Mutations in a nanobody designed against a Rickettsia toxin

Target, a Rickettsia toxin or possibly one domain of it: MTKYRYNHEKNVKLLNERGIGFEEIIQSIADGNLLDIKLHHNQEKYKGQKILYVQMIAQVYAVLYIKGDKDVIFLNTLFPSRKAKKEFLKNKK

Starting nanobody (VHH), numbered sequentially rather than by an antibody scheme: QLQLVESGGGLVQPGGSLRLSCEASGFTFSTGNMGWYRQAPGKQRELVAFIYGYGITDYADSVKGRFTISRDNAKNTVYLQMNSLRPEDTAIYYCAKKEGGRPASDVSSIRYWGKGTPVTVSS

The predicted pose of the binder on its target:
């Protein structure tokens, strides 16, 4: 089973700035709303980082993470992605 | 030409175990989003277990703790280890490759299916 970890000060900052934090993302993944996973396009600067694309109602969030030991995923940050929303939600059905 | 070939199904007693295999070809396996789905008689096909590229997994509630999905990138194979089998697990089990952008539970969005391997759990 995948286990999610994150920095708690970062989570509070995200909640304050964006109205959403890591726990809401984790719950949405558990509800079956993980749409895709991609390698971060800039591996030179963000080595090992990957992106979870998670649907939250009418938004798609890009959630940057690094794989930890075994089944652990460490969530680094999140932001709404207009590009992913357009790509993934444009032609439902 | 993408191909998915399931094996390992059969007849097993309640409480028993089976291991399904799905050998895949025709795409970059290590980044593929793949899952196991099942269809019982008279029911719609449903998600059982899913493994994303990079190894994140998801399970239907009815199989959590009993089934384990895994992949072996060297063999281009996805496995489903099924333990503590119940009569309700009786179904044809299908391997599938899913394109990104839709939830794994969205069966209608899946374009690539194996032929299926039947599993019967009965005394």
């Amino acid at each position: 089973m995948t286990k999610y970890r994150y920095n708690h000060e970062k989570n509070v900052k995200l909640l304050n700035e964006r109205g959403i934090g890591f726990e809401e993302i984790i719950q949405s993944i558990a509800d079956g709303n993980l749409l895709d996973i991609k390698l971060h396009h800039n591996q030179e600067k963000y080595k090992g980082q990957k992106i979870l694309y998670v649907q939250m109602i009418a938004q798609v969030y890009a959630v940057l993470y690094i794989k930890g030991d075994k089944d652990v995923i460490f969530l680094n940050t999140l932001f709404p992605s207009r590009k992913a929303k357009k790509e993934f939600l444009k032609n439902k059905k | 030409q993408l191909q998915l070939v399931e094996s390992g199904g059969g007849l097993v007693q309640p409480g028993g175990s089976l291991r399904l295999s799905c050998e895949a070809s025709g795409f970059t396996f290590s980044t593929g989003n793949m899952g196991w789905y099942r269809q019982a008689p008279g029911k719609q096909r449903e998600l059982v277990a899913f493994i994303y590229g990079y190894g994140i997994t998801d399970y239907a509630d009815s199989v959590k703790g009993r089934f384990t999905i895994s992949r072996d990138n060297a063999k281009n194979t996805v496995y489903l280890q099924m333990n503590s089998l119940r009569p309700e697990d009786t179904a044809i089990y299908y391997c599938a490759k899913k394109e990104g952008g839709r939830p794994a539970s969205d069966v209608s969005s899946i374009r690539y299916w194996g032929k299926g391997t039947p599993v019967t759990v009965s005394s």

Every structure and binding effect described here is a computational prediction, not a measurement.

Relative to the running best, at first the starting nanobody, I56V+G101E makes the predicted interaction with the target much weaker. Binder I56, in CDR2, originally rests against target I37, and binder G101, in CDR3, shares a main-chain hydrogen bond with target L35. The mutant cannot be placed reliably on the target, so its contacts are unknown. Valine offers less nonpolar surface, and glutamate adds bulk and charge where there was no side chain; either could be responsible.

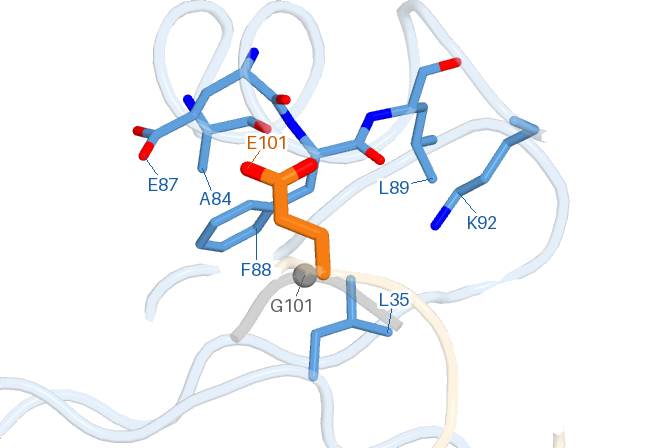
Binder G101E is overlaid on the earlier pose near target L35, E87 and F88, with the old residue in gray, the new one in orange and target residues in blue. Dashes in these pictures mark polar contacts in a single prediction; the text goes by what most predictions agree on, which may be fewer bonds.

With Y54E, computed binding comes out far weaker than for the running best. Binder Y54, in CDR2, lies against target I37, K38 and K50, whereas the glutamate mutant has no well-defined binding mode. The nearby lysines might seem to invite an acid, but a lysine also has a long hydrocarbon stem, and this surface appears to suit a broad ring better than a complementary charge.

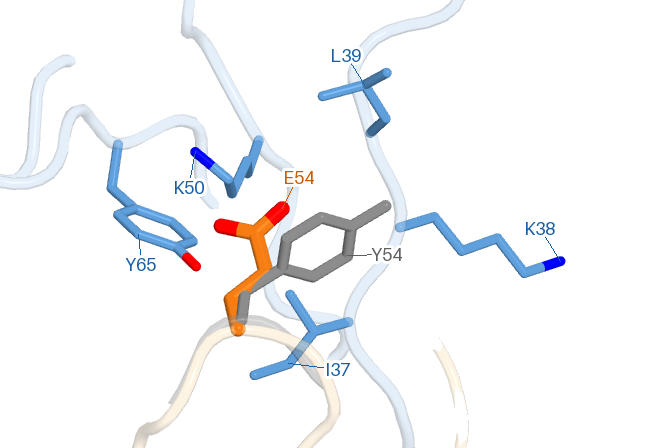
Binder Y54E is overlaid on the earlier pose beside target I37, K38 and K50.

Y54F is predicted to make the nanobody bind the target worse. Phenylalanine keeps the ring that meets target I37, K38 and K50 and lacks only the hydroxyl, yet the placement of the binder again becomes uncertain. The penalty is smaller than with glutamate, which suggests that ring and hydroxyl both contribute. No hydrogen bond is seen for that hydroxyl, so the contacts do not explain its role.

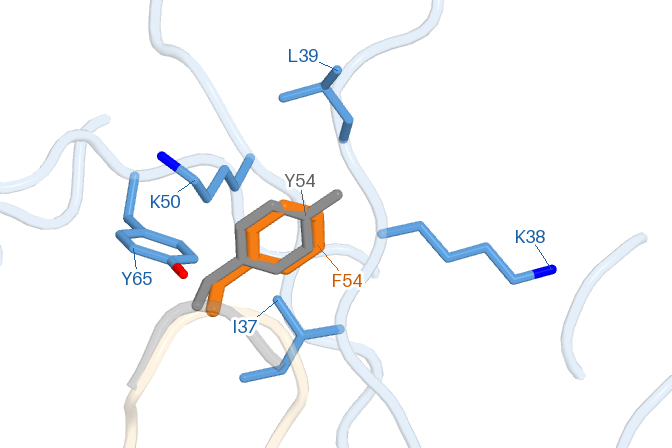
Binder Y54F is shown with target I37, K38, L39, K50 and Y65.

With Y54V in place, modelled binding falls steeply, and no dependable complex emerges. Valine is nonpolar but short and branched, and it probably cannot span target I37, K38 and K50 as the tyrosine does. Hydrophobicity alone thus seems insufficient here. The starting nanobody remains the running best.

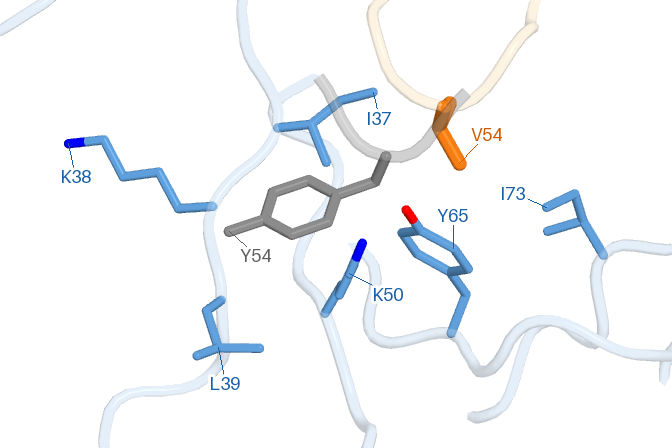
Binder Y54V is shown among target I37, K38, K50, Y65 and I73.

If the binder is given R102Y, it is expected to bind the target about as well as before. Binder R102, in CDR3, only grazes target L34, L35, K92 and K93, while the tyrosine settles against target K92. This closer contact brings no evident benefit, and the mutation is not kept.

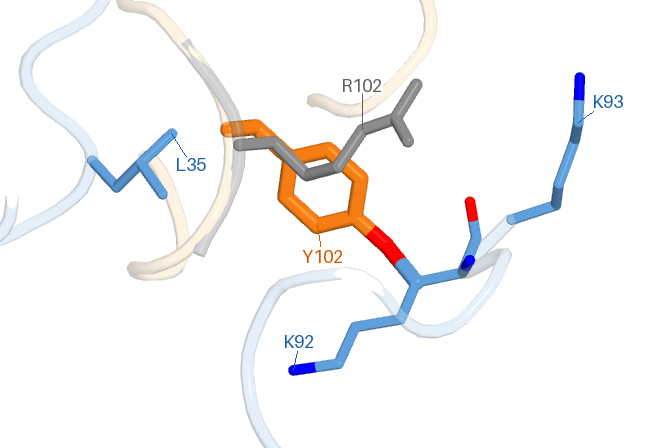
Binder R102Y is shown near target L35, K92 and K93.

Judged against the running best, the G100P+R102V mutant's predicted hold on the target is much firmer. Binder G100 merely brushes target L35 and D36, whereas the proline sits against target D36 and F88. Binder V102 gives up the marginal contacts of the arginine and forms no lasting ones. CDR2 also engages further: binder I56 reaches target Y65, and binder T57 forms hydrogen bonds with target T2. Proline may stiffen CDR3 while offering a nonpolar ring to the helix bearing target F88, and removing the arginine may ease repulsion from target K92 and K93. The two contributions cannot be separated. This mutant becomes the running best.

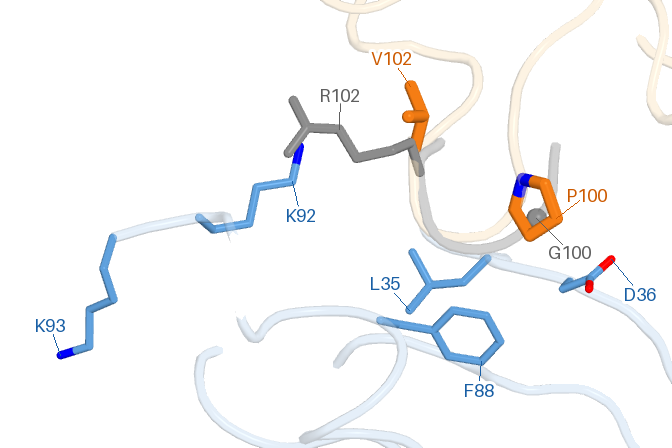
Binder G100P+R102V is shown with target L35, D36, F88, K92 and K93.

Relative to the new running best, Y54R makes the computed interaction far weaker. The tyrosine here contacts target I37 and K50, and the arginine mutant finds no reliable position on the target. Arginine is long enough, but it lacks the aromatic ring and would bring a positive charge close to target K50, both plausible costs.

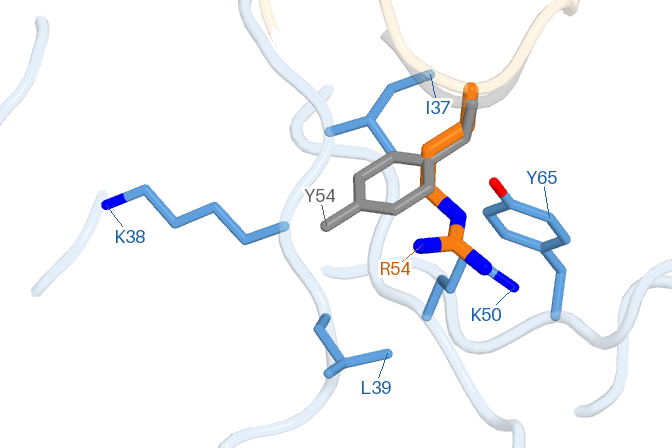
Binder Y54R is overlaid on the earlier pose next to target I37, K38 and K50.

With Y52L, predicted binding comes out much weaker than for the running best. Binder Y52, in CDR2, hydrogen-bonds to the backbone of target L34 and nestles against target L34 and I37. The mutant's arrangement is too uncertain to read. Leucine suits such neighbours chemically, but it has neither the flat ring nor the hydroxyl, and the loss of either could account for the drop.

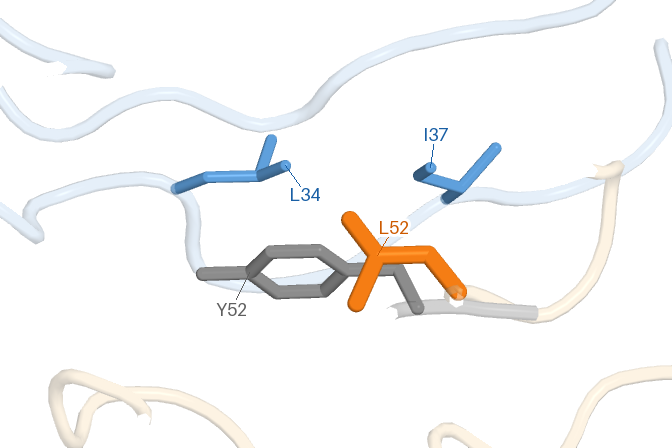
Binder Y52L is shown with target L34 and I37.

M34L is predicted to leave the nanobody binding much as it did. Binder position 34, in CDR1, makes no persistent contact with the target as either methionine or leucine. A conservative exchange outside the contact surface appears to be tolerated, and it is not carried forward.

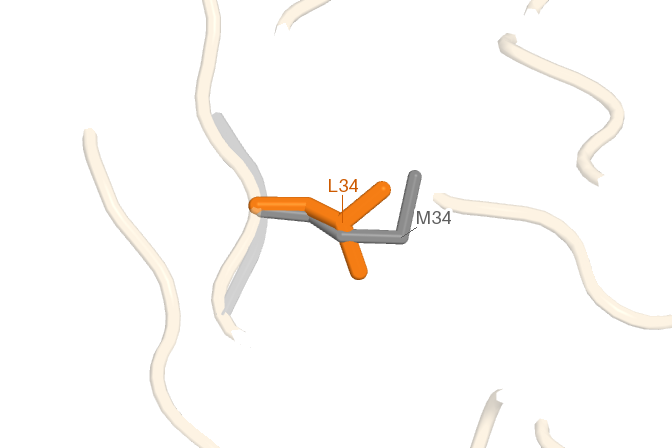
Binder M34L is shown with no target residue close enough to be drawn.

With Y54D in place, computed binding falls sharply. The aspartate still touches target I37 and gains a side-chain hydrogen bond to target Y65 and a main-chain one to target K67. However, the tyrosine's contact with target K50 disappears, as does the hydrogen bond from binder N33, in CDR1, to target D36. New polar contacts apparently do not repay the loss of the tyrosine and the disturbance elsewhere.

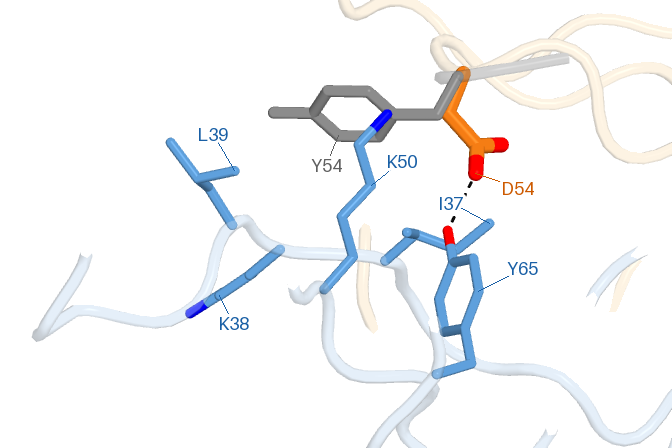
Binder Y54D is shown beside target I37, K50 and Y65.

If the binder is given Y59H, it is expected to bind about equally well. In this CDR2 position histidine leans on target M1 just as tyrosine does, so either ring seems adequate. Elsewhere, binder D106 gains a salt bridge with target K92, while binder G101 loses its main-chain hydrogen bond with target L35. These changes may offset each other or may both matter little. The running best is unchanged.

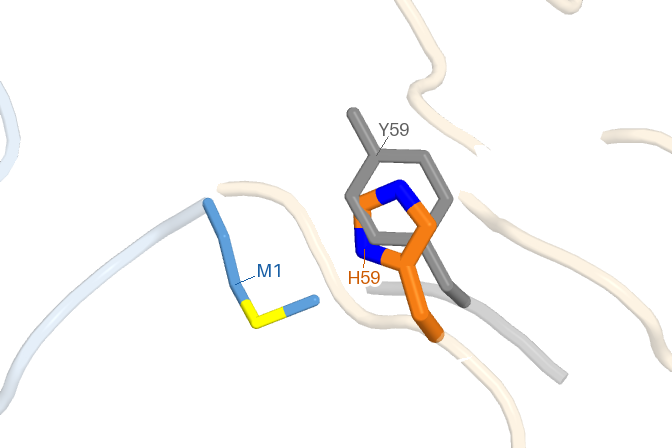
Binder Y59H is shown with target M1.

Judged against the running best, the Y52F+D106E mutant's modelled hold is far looser. Binder F52 still lies against target L34 and I37 and also meets target D36, but it cannot make the tyrosine's hydrogen bond to the backbone of target L34. In CDR3, binder D106 has only a glancing contact with target K92, and E106 has no stable partner. The missing hydroxyl is the likelier cause and would fit the Y52L result, although the paired mutations leave this unproven.

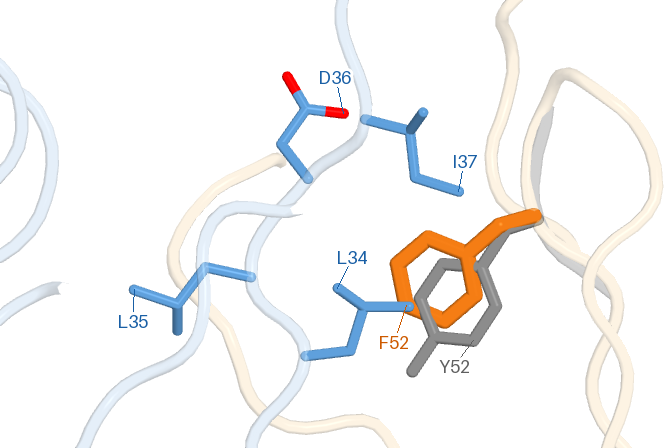
Binder Y52F is shown against target L34, L35, D36 and I37.

Relative to the running best, I56D+G101F makes the predicted interaction weaker. Binder position 56 trades nonpolar contacts with target I37, Y65 and I73 for a salt bridge with target K50. Binder F101 replaces the glycine's main-chain bond to target L35 with one to target D36, and it presses against target D36, K38, Y53, A84, E87 and F88. The whole nanobody shifts: binder K98 pairs with target D36, and binder P100 and V102 reach target N91. Meanwhile binder Y52 loses both its hydrogen bond and its packing with target L34, and binder T57 loses its main-chain bond to target T2. The gains around CDR3 seem not to make up for unseating CDR2.

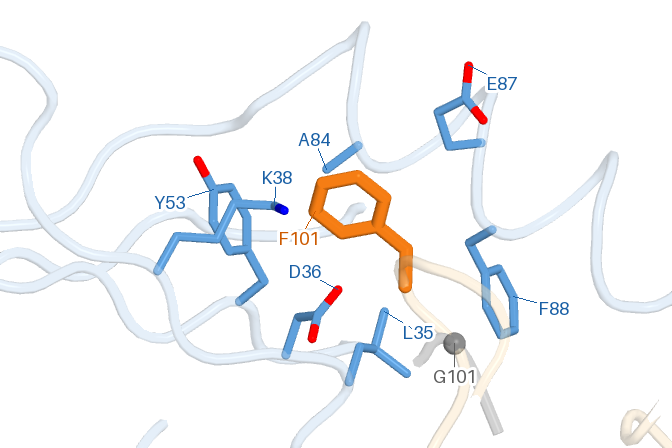
Binder G101F is shown among target D36, K38, Y53, A84, E87 and F88.

With D58N, computed binding comes out stronger than for the running best. Binder D58, in CDR2, simply abuts target A30. Asparagine keeps that contact and adds hydrogen bonds to the backbone of target I29 and A30, both in a helix. Its amide can donate hydrogen bonds to carbonyl oxygens, which a carboxylate cannot, and this probably explains the gain. The main-chain bond between binder G101 and target L35 is lost and so appears dispensable. D58N joins G100P+R102V in the running best.

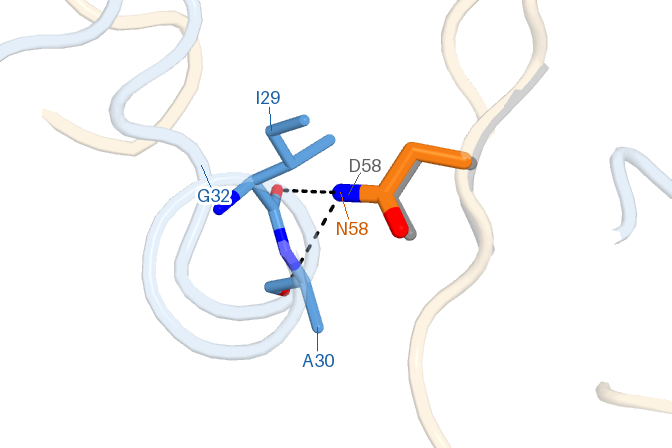
Binder D58N is shown with target I29, A30 and G32.

Y54V+S105L is predicted to make the nanobody bind much worse. Beforehand, binder Y54 covers target I37, K38 and K50, and binder S105, in CDR3, hydrogen-bonds to the backbone of target D31. The mutant yields no trustworthy complex. Y54V was already very costly alone in the starting nanobody and may suffice here. A leucine side chain cannot make the serine's bond, but its separate effect is unknown.

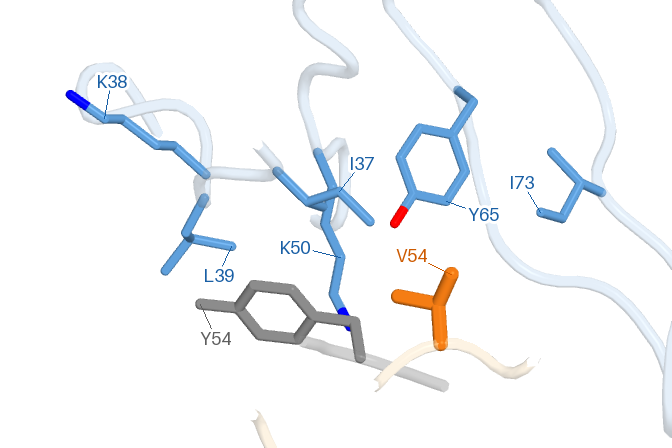
Binder Y54V is shown near target I37, K38, L39 and K50.

With E99D+A104L in place, both in CDR3, modelled binding rises. Binder E99 has no consistent target contact, and D99 only skims target L35. Binder L104 preserves the alanine's main-chain hydrogen bond with target G32 and now also lies against that residue. Binder N58 lets go of target A30 but keeps its bond to target I29. Leucine may help by covering the exposed backbone at the glycine, though neither mutation is tested alone. Both are carried into the running best.

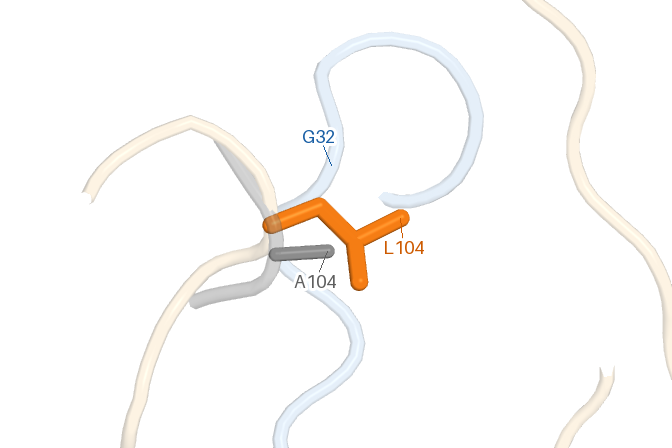
Binder A104L is shown with target G32.

If the binder is given I56N+N58V, it is expected to bind far worse. In the running best, binder I56 fits against target T2, I37 and I73, and binder N58 bonds to the backbone of target I29. The mutant's position on the target is unresolved. Asparagine would put a polar group on a largely nonpolar patch, and valine has no side-chain donor for the helix backbone, so either mutation or both may be at fault. Neither is kept.

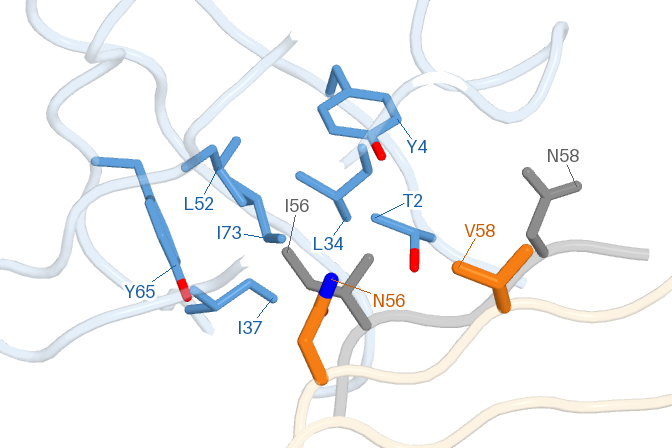
Binder I56N+N58V is shown with target T2, I37, Y65 and I73.

The best design overall carries D58N+E99D+G100P+R102V+A104L. It is predicted to bind far better than the starting nanobody, and its interface is modelled with confidence.

Final nanobody: QLQLVESGGGLVQPGGSLRLSCEASGFTFSTGNMGWYRQAPGKQRELVAFIYGYGITNYADSVKGRFTISRDNAKNTVYLQMNSLRPEDTAIYYCAKKDPGVPLSDVSSIRYWGKGTPVTVSS

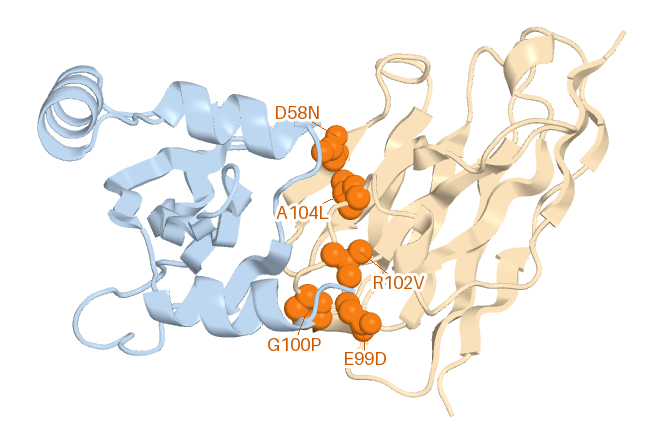
The final complex is shown with the target in pale blue, the binder in pale orange and the side chains that differ from the start as orange spheres.

The predictions favor a binder that grips the target from L34 to L39, with CDR2 centred on the strand residue I37. They favor tyrosine at binder position 52, for its packing and its bond to the backbone of target L34, and tyrosine at position 54, lying across target I37, L39 and K50. Isoleucine appears to suit binder position 56, against target I37 and I73, although it is only ever replaced alongside another mutation. Around this core, the favored design has an amide donor at binder position 58 for the backbone of target I29 and a ring at position 59 for target M1. Hydrogen bonds run from binder N33, T57 and K98 to target D36, T2 and L35, respectively. In CDR3, the favored contacts are largely nonpolar: binder P100 against target D36 and F88, binder P103 against target L35, and binder L104 against target G32, with P100 and L104 each supported only as part of a pair. The predictions disfavor charged or small residues, and even phenylalanine, at binder position 54, as well as mutants that lack the hydroxyl at position 52, put a polar side chain at position 56, or gain CDR3 contacts at the expense of CDR2.